The binder covers a patch where two helical stretches of the target meet the loops beside them. The patch mixes acidic side chains with greasy and aromatic ones, and it also exposes stretches of loop backbone. The target is a DUF1871 domain-containing protein from Bacillota, and the binder is a nanobody. Everything below, structures and outcomes alike, is computed at the modelled binding interface, not measured.

Target sequence: MKYNKIEKIINDWDPINLFPYSPPDEYRTEIEKIYNSCDKVCDKEALGRLIYKVFVDEFGDDVFKFNVNKCVEIAGLILSEDTL
Starting nanobody sequence: QVQLVESGGGLVQAGGSLRLSCAASRRTFIARTIAWFRQAPGKEREFVAKINRIGLSTTYGDSVKGRFTISRDNAEYLVYLQMDSLKPEDTAVYYCAAGTDLDDDVGPEEYDYWGQGTQVTVSS

The two are predicted to dock like this:
């Protein structure tokens, strides 16, 4: 799983609606935690739960409003093998 | 854990200027409205200014309009209150506060996180 793909998918998603008013690397903390925590074993469901936990831990559930199912969908985009 | 910390208070002469800063933790700052309140001895806490979560909308209390300016630095998690043309009536403890979904509300009960306050004293 490549860091730059996690970065692109998370930044395009922009789940907290930060851009363009925050620096373009504002999600760096979340991206790093996802990248580092999934290096061992990570299927779509596990990656989705990891994404959910990372964002709720960092922003709180009063700010991060997506559910686990949305995070599993994002995980599917990260794990997809499309090369374009 | 320290969530909001005010600084920049002090003693200033009437007509002078002062800039307050509010340093926030990332979690307390991101996606939140940040406001300044003040409280003089024997008085209720008074709304001073707020800035929305992205920095595009500001609101001021009537007593400070035209003299005070609120701004935010989304990169450093800082909010400022520039206070110009200060008057003895501006003497108070100034607090910064953070909350979500506060576009319509100015009351202190709508804010979840509060700093410890910084004293501003304006001498005549």
């Amino acid at each position: 799983m490549k860091y730059n793909k996690i970065e692109k998918i998370i930044n395009d998603w922009d789940p907290i609606n930060l851009f363009p008013y925050s620096p373009p690397d504002e999600y760096r903390t979340e991206i790093e935690k996802i990248y580092n925590s999934c290096d061992k074993v990570c299927d779509k469901e596990a990656l989705g739960r990891l994404i959910y936990k990372v964002f709720v831990d960092e922003f709180g559930d009063d700010v991060f409003k997506f559910n686990v199912n949305k995070c599993v969908e994002i995980a599917g985009l990260i794990l997809s093998e499309d090369t374009l | 854990q320290v969530q909001l910390v005010e600084s920049g208070g002090g003693l200033v002469q009437a007509g002078g200027s002062l800039r307050l800063s509010c340093a926030a933790s990332r979690r307390t700052f991101i996606a939140r409205t940040i406001a300044w309140f003040r409280q003089a001895p024997g008085k209720e806490r008074e709304f001073v200014a707020k800035i929305n979560r992205i920095g595009l909308s500001t609101t001021y209390g009537d007593s400070v309009k035209g003299r005070f300016t609120i701004s935010r630095d989304n990169a450093e998690y800082l909010v400022y209150l520039q206070m110009d043309s200060l008057k003895p009536e501006d003497t108070a403890v100034y607090y910064c506060a953070a909350g979500t979904d506060l576009d319509d509300d100015v009351g202190p009960e709508e804010y979840d996180y509060w700093g410890q306050g910084t004293q501003v004293t304006v001498s005549s």

Both chains are numbered sequentially from their first residue. On the target, the helices contribute Glu26, Glu30, Glu58 and Phe59, while the loops contribute Ile16, Asn17, Leu18, Tyr21, Pro23, Asp62, Val63 and Lys65. In the starting design, binder CDR1 lies over the acidic helices and Phe59. CDR2 reaches the Ile16 to Tyr21 loop, framework residues touch Tyr21, Pro23 and Glu26, and CDR3 comes near Asp62. This is the first working design, and each variant is compared with the working design of its moment.

## Variant 1

What happens when two greasy binder residues are reshaped together, Ile30 to Val in CDR1 and Ile54 to Leu in CDR2?

The pair is predicted to be neutral, and the working design stays as it is. Ile30 packs against target Leu18, Glu26 and Phe59; the smaller Val keeps Leu18 and Phe59 but loses Glu26. Leu54 still packs on Tyr21, as Ile54 does. Binder Arg32 gains a hydrogen bond to the backbone of Phe59, which may offset the lost contact.

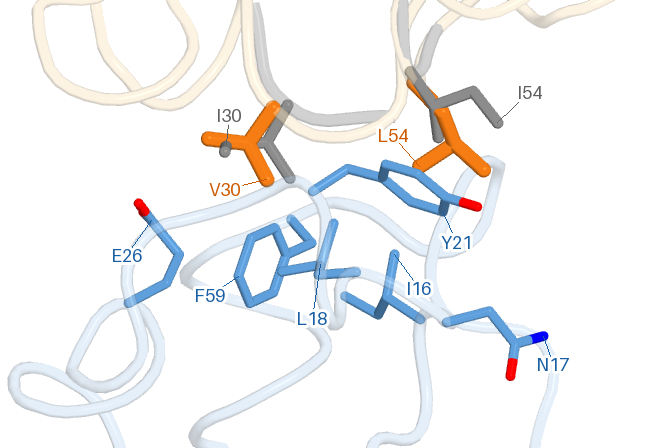
Close-up of Ile30 to Val and Ile54 to Leu near target Leu18, Tyr21, Glu26 and Phe59, with old side chains gray, new ones orange and target residues blue. Each close-up shows one of several predicted models, with close polar atoms joined by dashes; the description keeps to bonds found in a majority of the models.

## Variant 2

Can CDR1 do without its arginines, with Arg26 to Ser, Arg27 to Val and Arg32 to Tyr?

This variant ranks far worse, and the working design is kept. Arg26 forms salt bridges with target Glu26, Glu30 and Glu58, hydrogen-bonds to the backbone of Glu26 and packs on Phe59. Arg32 pairs with Asp62, while Arg27 makes only light contact around Phe59. The model no longer places the binder reliably, so no replacement contacts can be read. Losing three positive charges opposite an acidic surface is a likely reason, though the shares of the three cannot be separated.

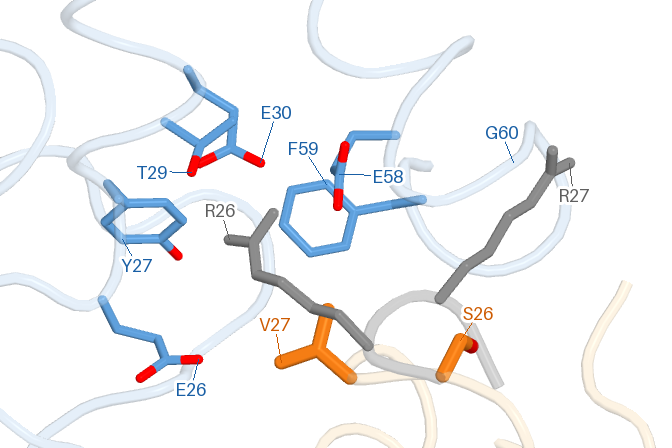
Close-up of Arg26 to Ser and Arg27 to Val, with target Glu26, Glu30, Glu58 and Phe59 among the residues drawn.

## Variant 3

What do Ile30 to Tyr in CDR1, and Thr100 to Pro and Leu102 to Gly in CDR3, do together?

They are predicted to be strongly deleterious, so none is carried forward. Ile30 sits against Leu18, Glu26 and Phe59, Thr100 grazes Asp62, and Leu102 has no steady contact with the target. The variant's placement is too uncertain to show what the new residues do. Tyr is bulkier than Ile and may not fit at position 30, but the two CDR3 substitutions could be equally responsible.

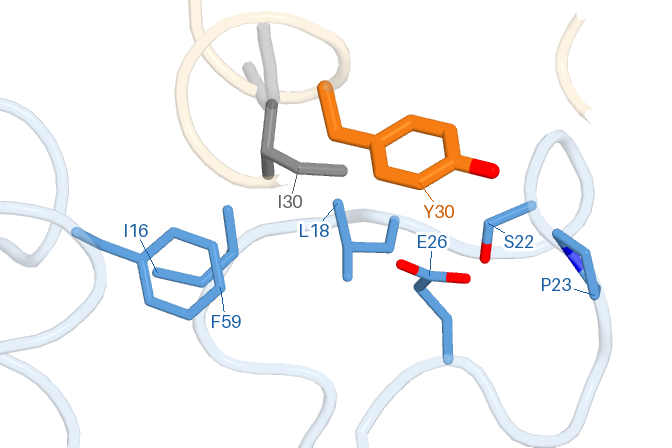
Close-up of Ile30 to Tyr, with target Leu18, Glu26 and Phe59 among the residues drawn.

## Variant 4

Suppose Ile30 to Val returns, now joined by Ser57 to Thr in CDR2 and Thr100 to Val in CDR3. How does the trio fare?

It ranks better and becomes the working design, carrying all three substitutions. Val30 again keeps Leu18 and Phe59 while giving up Glu26. Val100 packs on Asp62, which Thr100 only grazes, and residue 57 has no steady target contact before or after. Arg32 adds a hydrogen bond to the Phe59 backbone and packing on Val63. The added contacts around Arg32 and Val100 may account for the gain, but no single substitution can claim it.

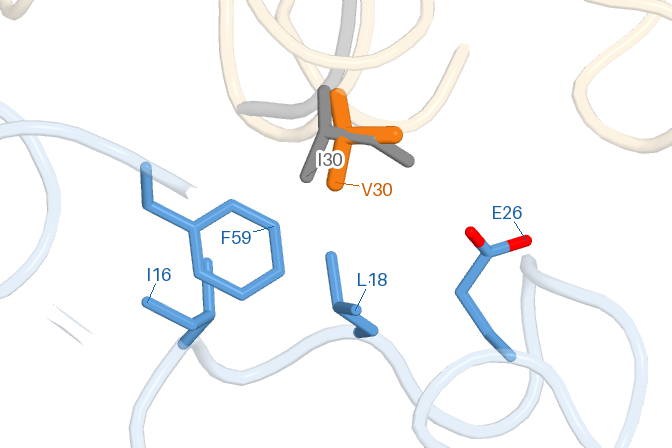
Close-up of Ile30 to Val near target Ile16, Leu18, Glu26 and Phe59.

## Variant 5

Is a positive charge all that CDR2 position 53 needs? Arg53 to Lys, made alone, puts this to the test.

The substitution is predicted to destabilize the complex, and Arg53 stays. Arg53 hydrogen-bonds to the backbone of target Ile16 and Asn17, whereas Lys53 only grazes them. Arg32 also loses its packing on Val63. Lys keeps the charge but has fewer hydrogen-bonding groups, which probably matters beside exposed backbone.

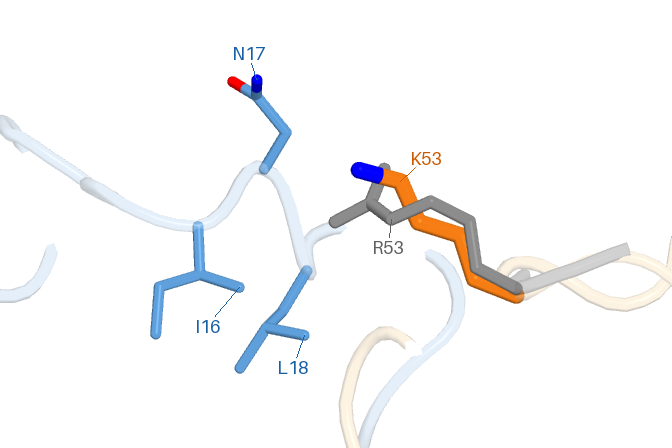
Close-up of Arg53 to Lys near target Ile16, Asn17 and Leu18.

## Variant 6

How does the interface respond to Arg27 to Gln and Arg32 to Val in CDR1, with Ile54 to Val in CDR2?

It ranks far worse, and the working design is unchanged. Arg27 now packs on Phe59, Arg32 holds Asp62, Val63 and the Phe59 backbone, and Ile54 packs on Tyr21. With the substitutions, the binder has no dependable modelled position. Val cannot replace the charge that Arg32 offers Asp62, a plausible contributor, but the three effects remain entangled.

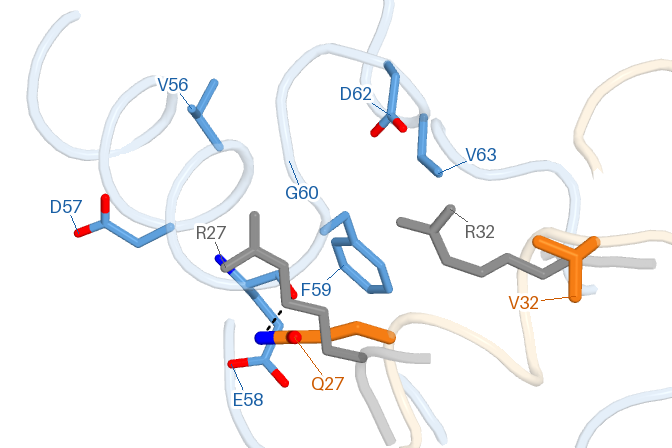
Close-up of Arg27 to Gln and Arg32 to Val, with target Phe59, Asp62 and Val63 among the residues drawn.

## Variant 7

Could uncharged side chains serve at three arginine positions, with Arg26 to Ser and Arg27 to Gln in CDR1 and Arg53 to Phe in CDR2?

The combination is predicted to be highly deleterious and is not kept. Before the change, Arg26 engages the three glutamates, Arg27 packs on Phe59, and Arg53 bonds to the backbone of Ile16 and Asn17. Afterwards the predicted pose is too unsure to interpret. Removing three charges beside an acidic patch is the simplest inference, without dividing the blame.

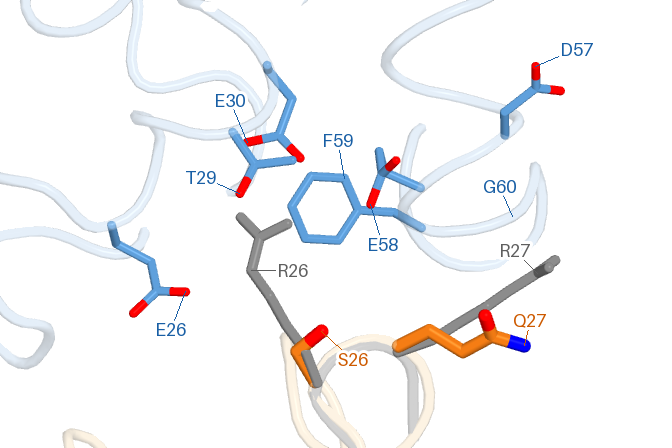
Close-up of Arg26 to Ser and Arg27 to Gln, laid onto the earlier design's pose, with target Glu26, Glu30, Glu58 and Phe59 among the residues drawn.

## Variant 8

Might an aromatic ring stand in for the first CDR1 arginine, in Arg26 to Tyr, while CDR2 takes Ile54 to Asp?

The pair ranks far worse, leaving the working design in place. Arg26 supplies charge to Glu26, Glu30 and Glu58 as well as packing on Phe59; Ile54 offers a greasy surface to Tyr21. No trustworthy contacts emerge for either replacement. Tyr lacks the positive charge and Asp brings a negative one, so both may hurt, and the variant cannot say which hurts more.

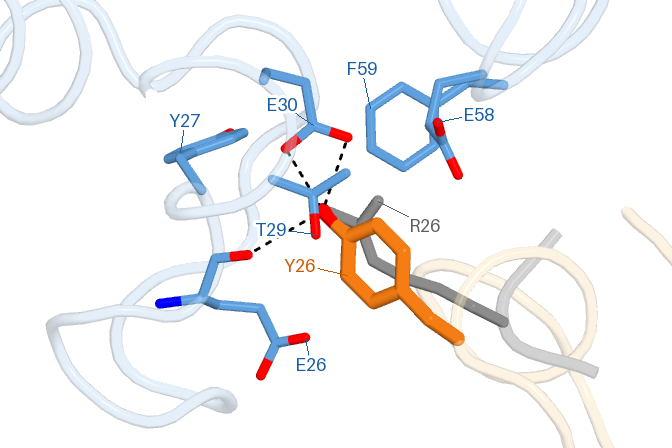
Close-up of Arg26 to Tyr, with target Glu26, Glu30, Glu58 and Phe59 among the residues drawn.

## Variant 9

Does the exact shape of the greasy side chain matter at CDR2 position 56, where Leu56 to Ile is the only substitution?

It is predicted to be neutral, and Leu56 remains in the working design. Both residues pack on target Tyr21. Arg27 picks up a hydrogen bond to the Phe59 backbone, yet the ranking hardly moves. Similar size and greasiness probably explain why the swap is tolerated.

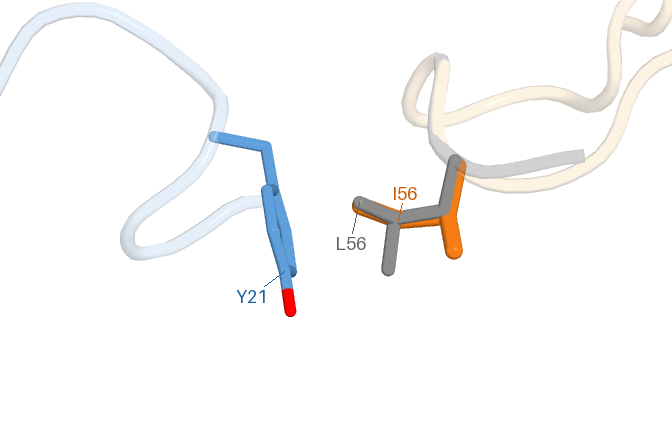
Close-up of Leu56 to Ile near target Tyr21.

## Variant 10

What does a larger, aromatic side chain do at CDR3 position 102, in Leu102 to Phe?

This substitution ranks worse, so Leu102 stays. Neither residue has a steady contact with the target, and no other contact changes. The contacts therefore do not explain the result.

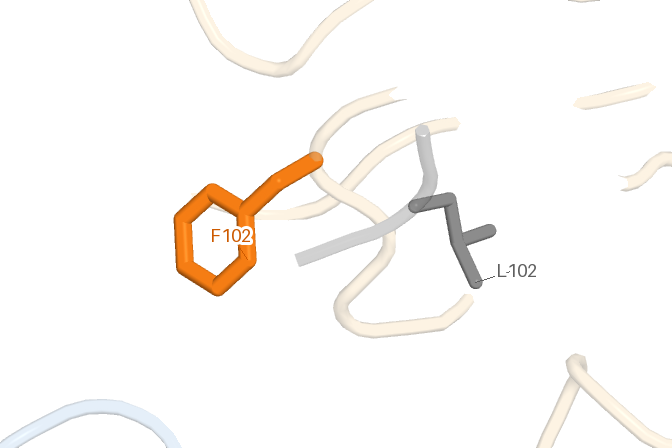
Close-up of Leu102 to Phe, with no target residue close enough to be drawn.

## Variant 11

What if CDR1 position 31 gives up its side chain altogether, in Ala31 to Gly?

The variant is predicted to be beneficial, and Gly31 joins the working design. Ala31 lies lightly against target Ile16, Leu18 and Val63, and Gly31 touches the same three just as lightly. The smaller residue may ease a snug spot, but the contact list itself shows no reason for the gain.

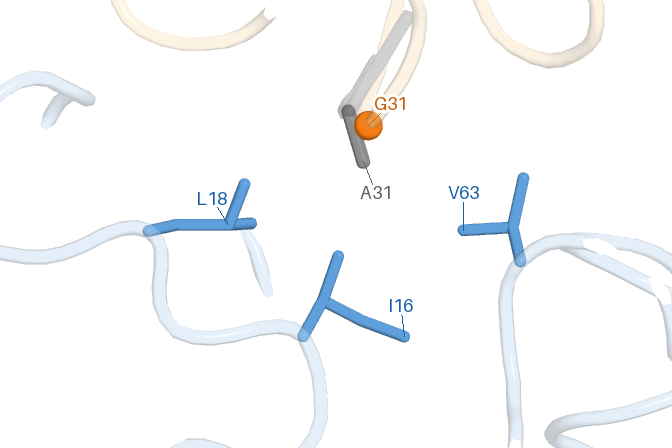
Close-up of Ala31 to Gly near target Ile16, Leu18 and Val63.

## Variant 12

How do Arg26 to Gly in CDR1 and Asp112 to Asn in CDR3 behave as a pair?

They are predicted to destabilize the complex severely, and neither is adopted. Arg26 carries the salt bridges to the three glutamates. Asp112 sits near target Asp62, a like-charge pairing that Asn would be expected to relieve. The modelled placement is not dependable enough to check. Any relief at 112 evidently does not rescue the pair, and the lost Arg26 charge is a reasonable suspect.

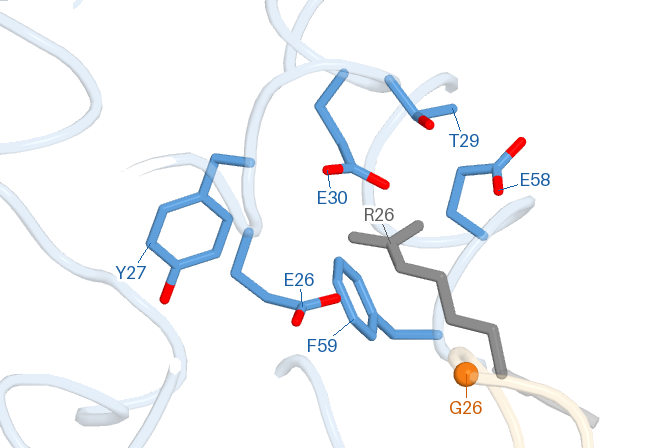
Close-up of Arg26 to Gly, laid onto the earlier design's pose, with target Glu26, Glu30, Glu58 and Phe59 among the residues drawn.

## Variant 13

Can a long, charged side chain at CDR2 position 54 earn its place, with Ile54 to Arg alongside Val100 to Leu in CDR3?

The variant ranks far worse and is dropped, even though Arg54 makes more contacts than Ile54. It still packs on Tyr21, and it adds packing on Asn17 and hydrogen bonds to Asn17 and the Phe19 backbone. Leu100 keeps Val100's packing on Asp62. Meanwhile, Arg32 loses its bond to the Phe59 backbone and Arg53 its bond to the Asn17 backbone. Those losses may outweigh the additions, though the two substitutions are not separated.

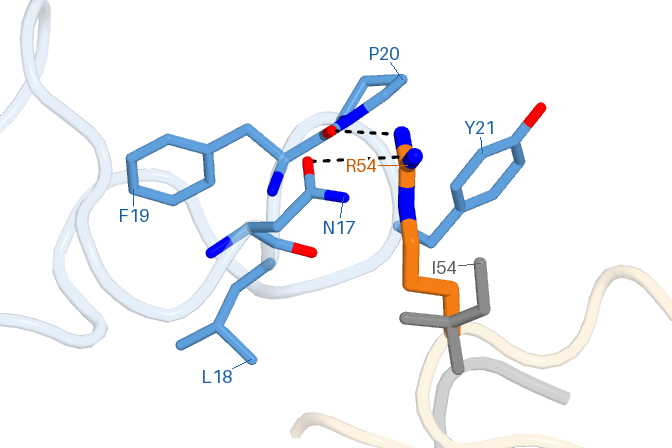
Close-up of Ile54 to Arg, with target Asn17, Phe19 and Tyr21 among the residues drawn.

## Variant 14

What follows if Gly31 goes back to Ala while Ile54 becomes Leu?

The pair is predicted to be deleterious, so Gly31 and Ile54 stay. Both versions of residue 31 graze Ile16, Leu18 and Val63, and both versions of residue 54 pack on Tyr21. The contacts give no explanation. The result does agree with the earlier gain from Ala31 to Gly, without proving that position 31 is the cause here.

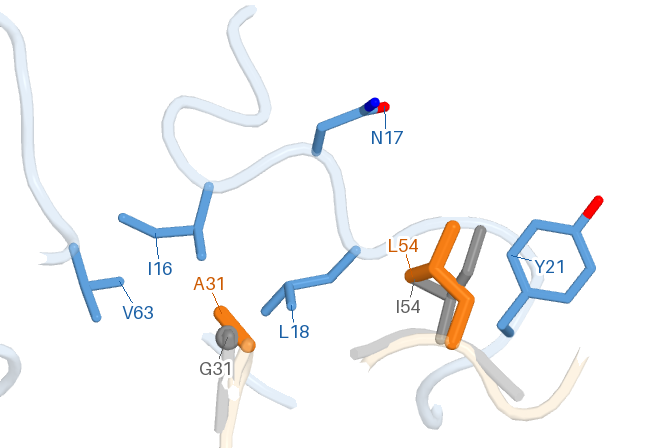
Close-up of Ile54 to Leu and Gly31 to Ala, with target Ile16, Leu18, Tyr21 and Val63 among the residues drawn.

## Variant 15

Will a polar side chain do at position 54, in Ile54 to Asn on its own?

It ranks worse, and Ile54 is retained. Asn54 still packs on Tyr21, but Arg32 loses its hydrogen bond to the Phe59 backbone and Arg53 loses the one to the Asn17 backbone. A polar residue is probably a poorer partner for the aromatic ring of Tyr21 than a greasy one.

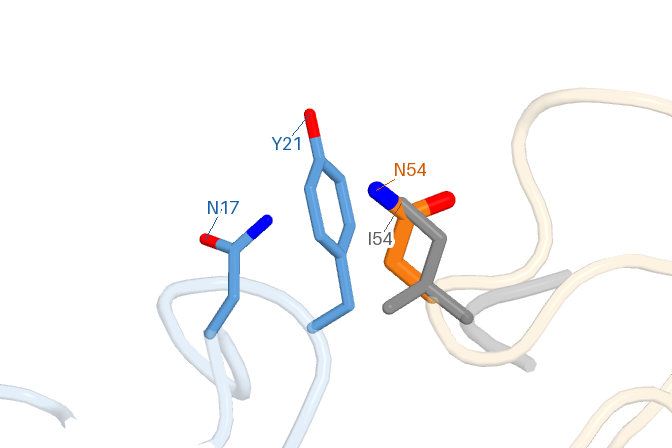
Close-up of Ile54 to Asn near target Asn17 and Tyr21.

## Variant 16

What becomes of the complex with Arg27 to Tyr in CDR1 and Ile54 to Val in CDR2?

A large loss is predicted, and the working design stands. Arg27 hydrogen-bonds to the Phe59 backbone and packs on its ring, while Ile54 covers Tyr21. The variant yields no reliable pose from which to read new contacts. Val is only slightly smaller than Ile, so the loss of Arg27's charge near the acidic helix may weigh more, but this remains a guess.

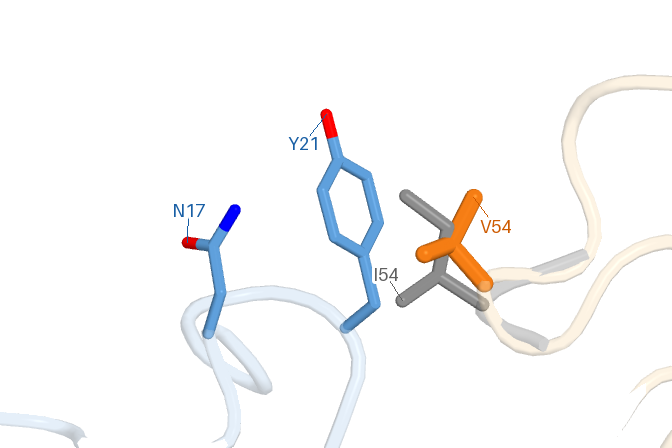
Close-up of Ile54 to Val, laid onto the earlier design's pose, near target Asn17 and Tyr21.

## Variant 17

Can substitutions away from the target matter? Here Asn52 becomes Asp in CDR2 and Asp105 becomes Gly in CDR3.

The pair is predicted to stabilize the complex, and both enter the working design. Neither position has a steady target contact before or after. Binder Asp101, however, gains a salt bridge with target Lys65. This opposite-charge pairing may contribute to the improvement, but the contacts do not show which substitution brings it about.

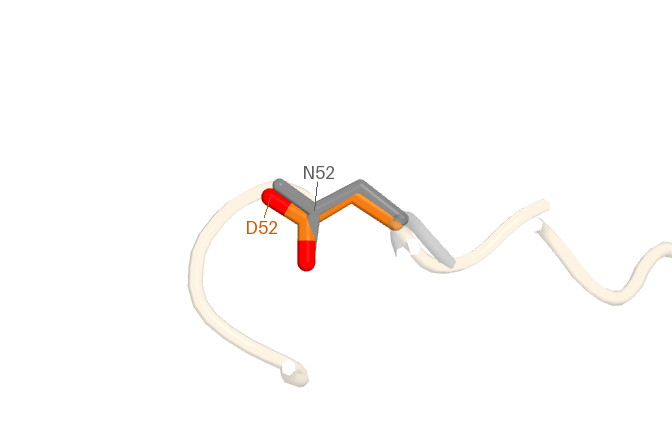
Close-up of Asn52 to Asp, with no target residue close enough to be drawn.

## Variant 18

How does Arg53 to Lys fare in new company, with Leu102 to Asp and Asp112 to Ser in CDR3?

The trio is predicted to be neutral, and the working design does not change. Lys53 keeps a hydrogen bond to the Ile16 backbone but loses the bond to, and the packing on, Asn17. Ser112 removes the like charge near Asp62, and residue 102 still lacks a steady target contact. Val30 gains packing on Glu26, while Ala75 loses Pro23 and Asp101 loses Lys65. Gains and losses may roughly cancel.

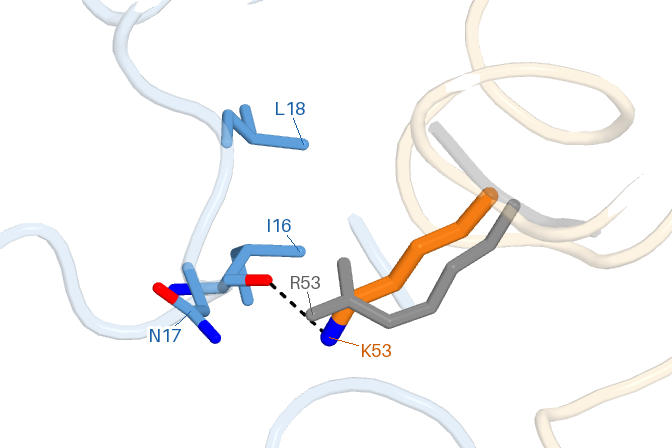
Close-up of Arg53 to Lys near target Ile16, Asn17 and Leu18.

## What this target wants from a binder

The best design overall is the one reached with Asn52 to Asp and Asp105 to Gly, which also carries Ile30 to Val, Ala31 to Gly, Ser57 to Thr and Thr100 to Val. It is predicted to rank far better than the start.

Final nanobody sequence: QVQLVESGGGLVQAGGSLRLSCAASRRTFVGRTIAWFRQAPGKEREFVAKIDRIGLTTTYGDSVKGRFTISRDNAEYLVYLQMDSLKPEDTAVYYCAAGVDLDDGVGPEEYDYWGQGTQVTVSS

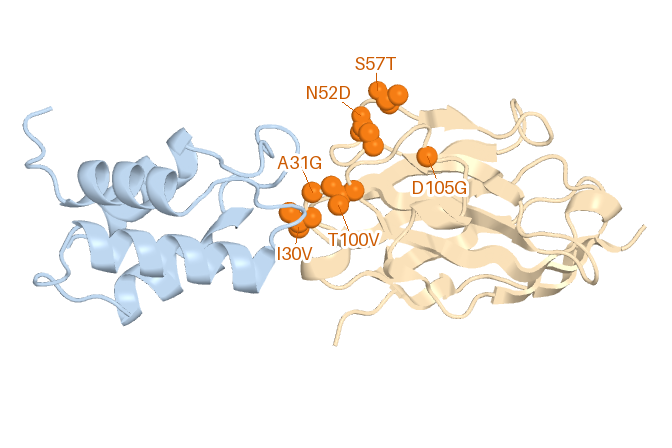
The whole final complex, with the target pale blue, the binder pale orange and the side chains that differ from the start shown as orange spheres.

The predictions favor positive charge in CDR1. Arg26 faces Glu26, Glu30 and Glu58, Arg27 lies along Phe59, and Arg32 pairs with Asp62. Every variant that replaces any of them ranks far worse, although always with other substitutions present, so their separate worth is unknown.

At position 53, Arg is the safer choice for the backbone of Ile16 and Asn17. Lys ranks worse alone, yet is tolerated in one combination. Tyr21 favors greasy residues at 54 and 56: Leu replaces Ile at 54 without loss in one pair but not in another, Asn alone ranks worse, and Ile and Leu look interchangeable at 56.

Small residues suit the neighboring CDR1 positions, with Val accepted at 30 and Gly preferred over Ala at 31. In CDR3, Val100 against Asp62 and Asp101 opposite Lys65 both appear in the best design, but their individual value is not isolated. Phe at 102 is best avoided, for reasons the contacts do not reveal. The like charge between Asp112 and Asp62 remains an open question, since neither variant that removes it tests it alone.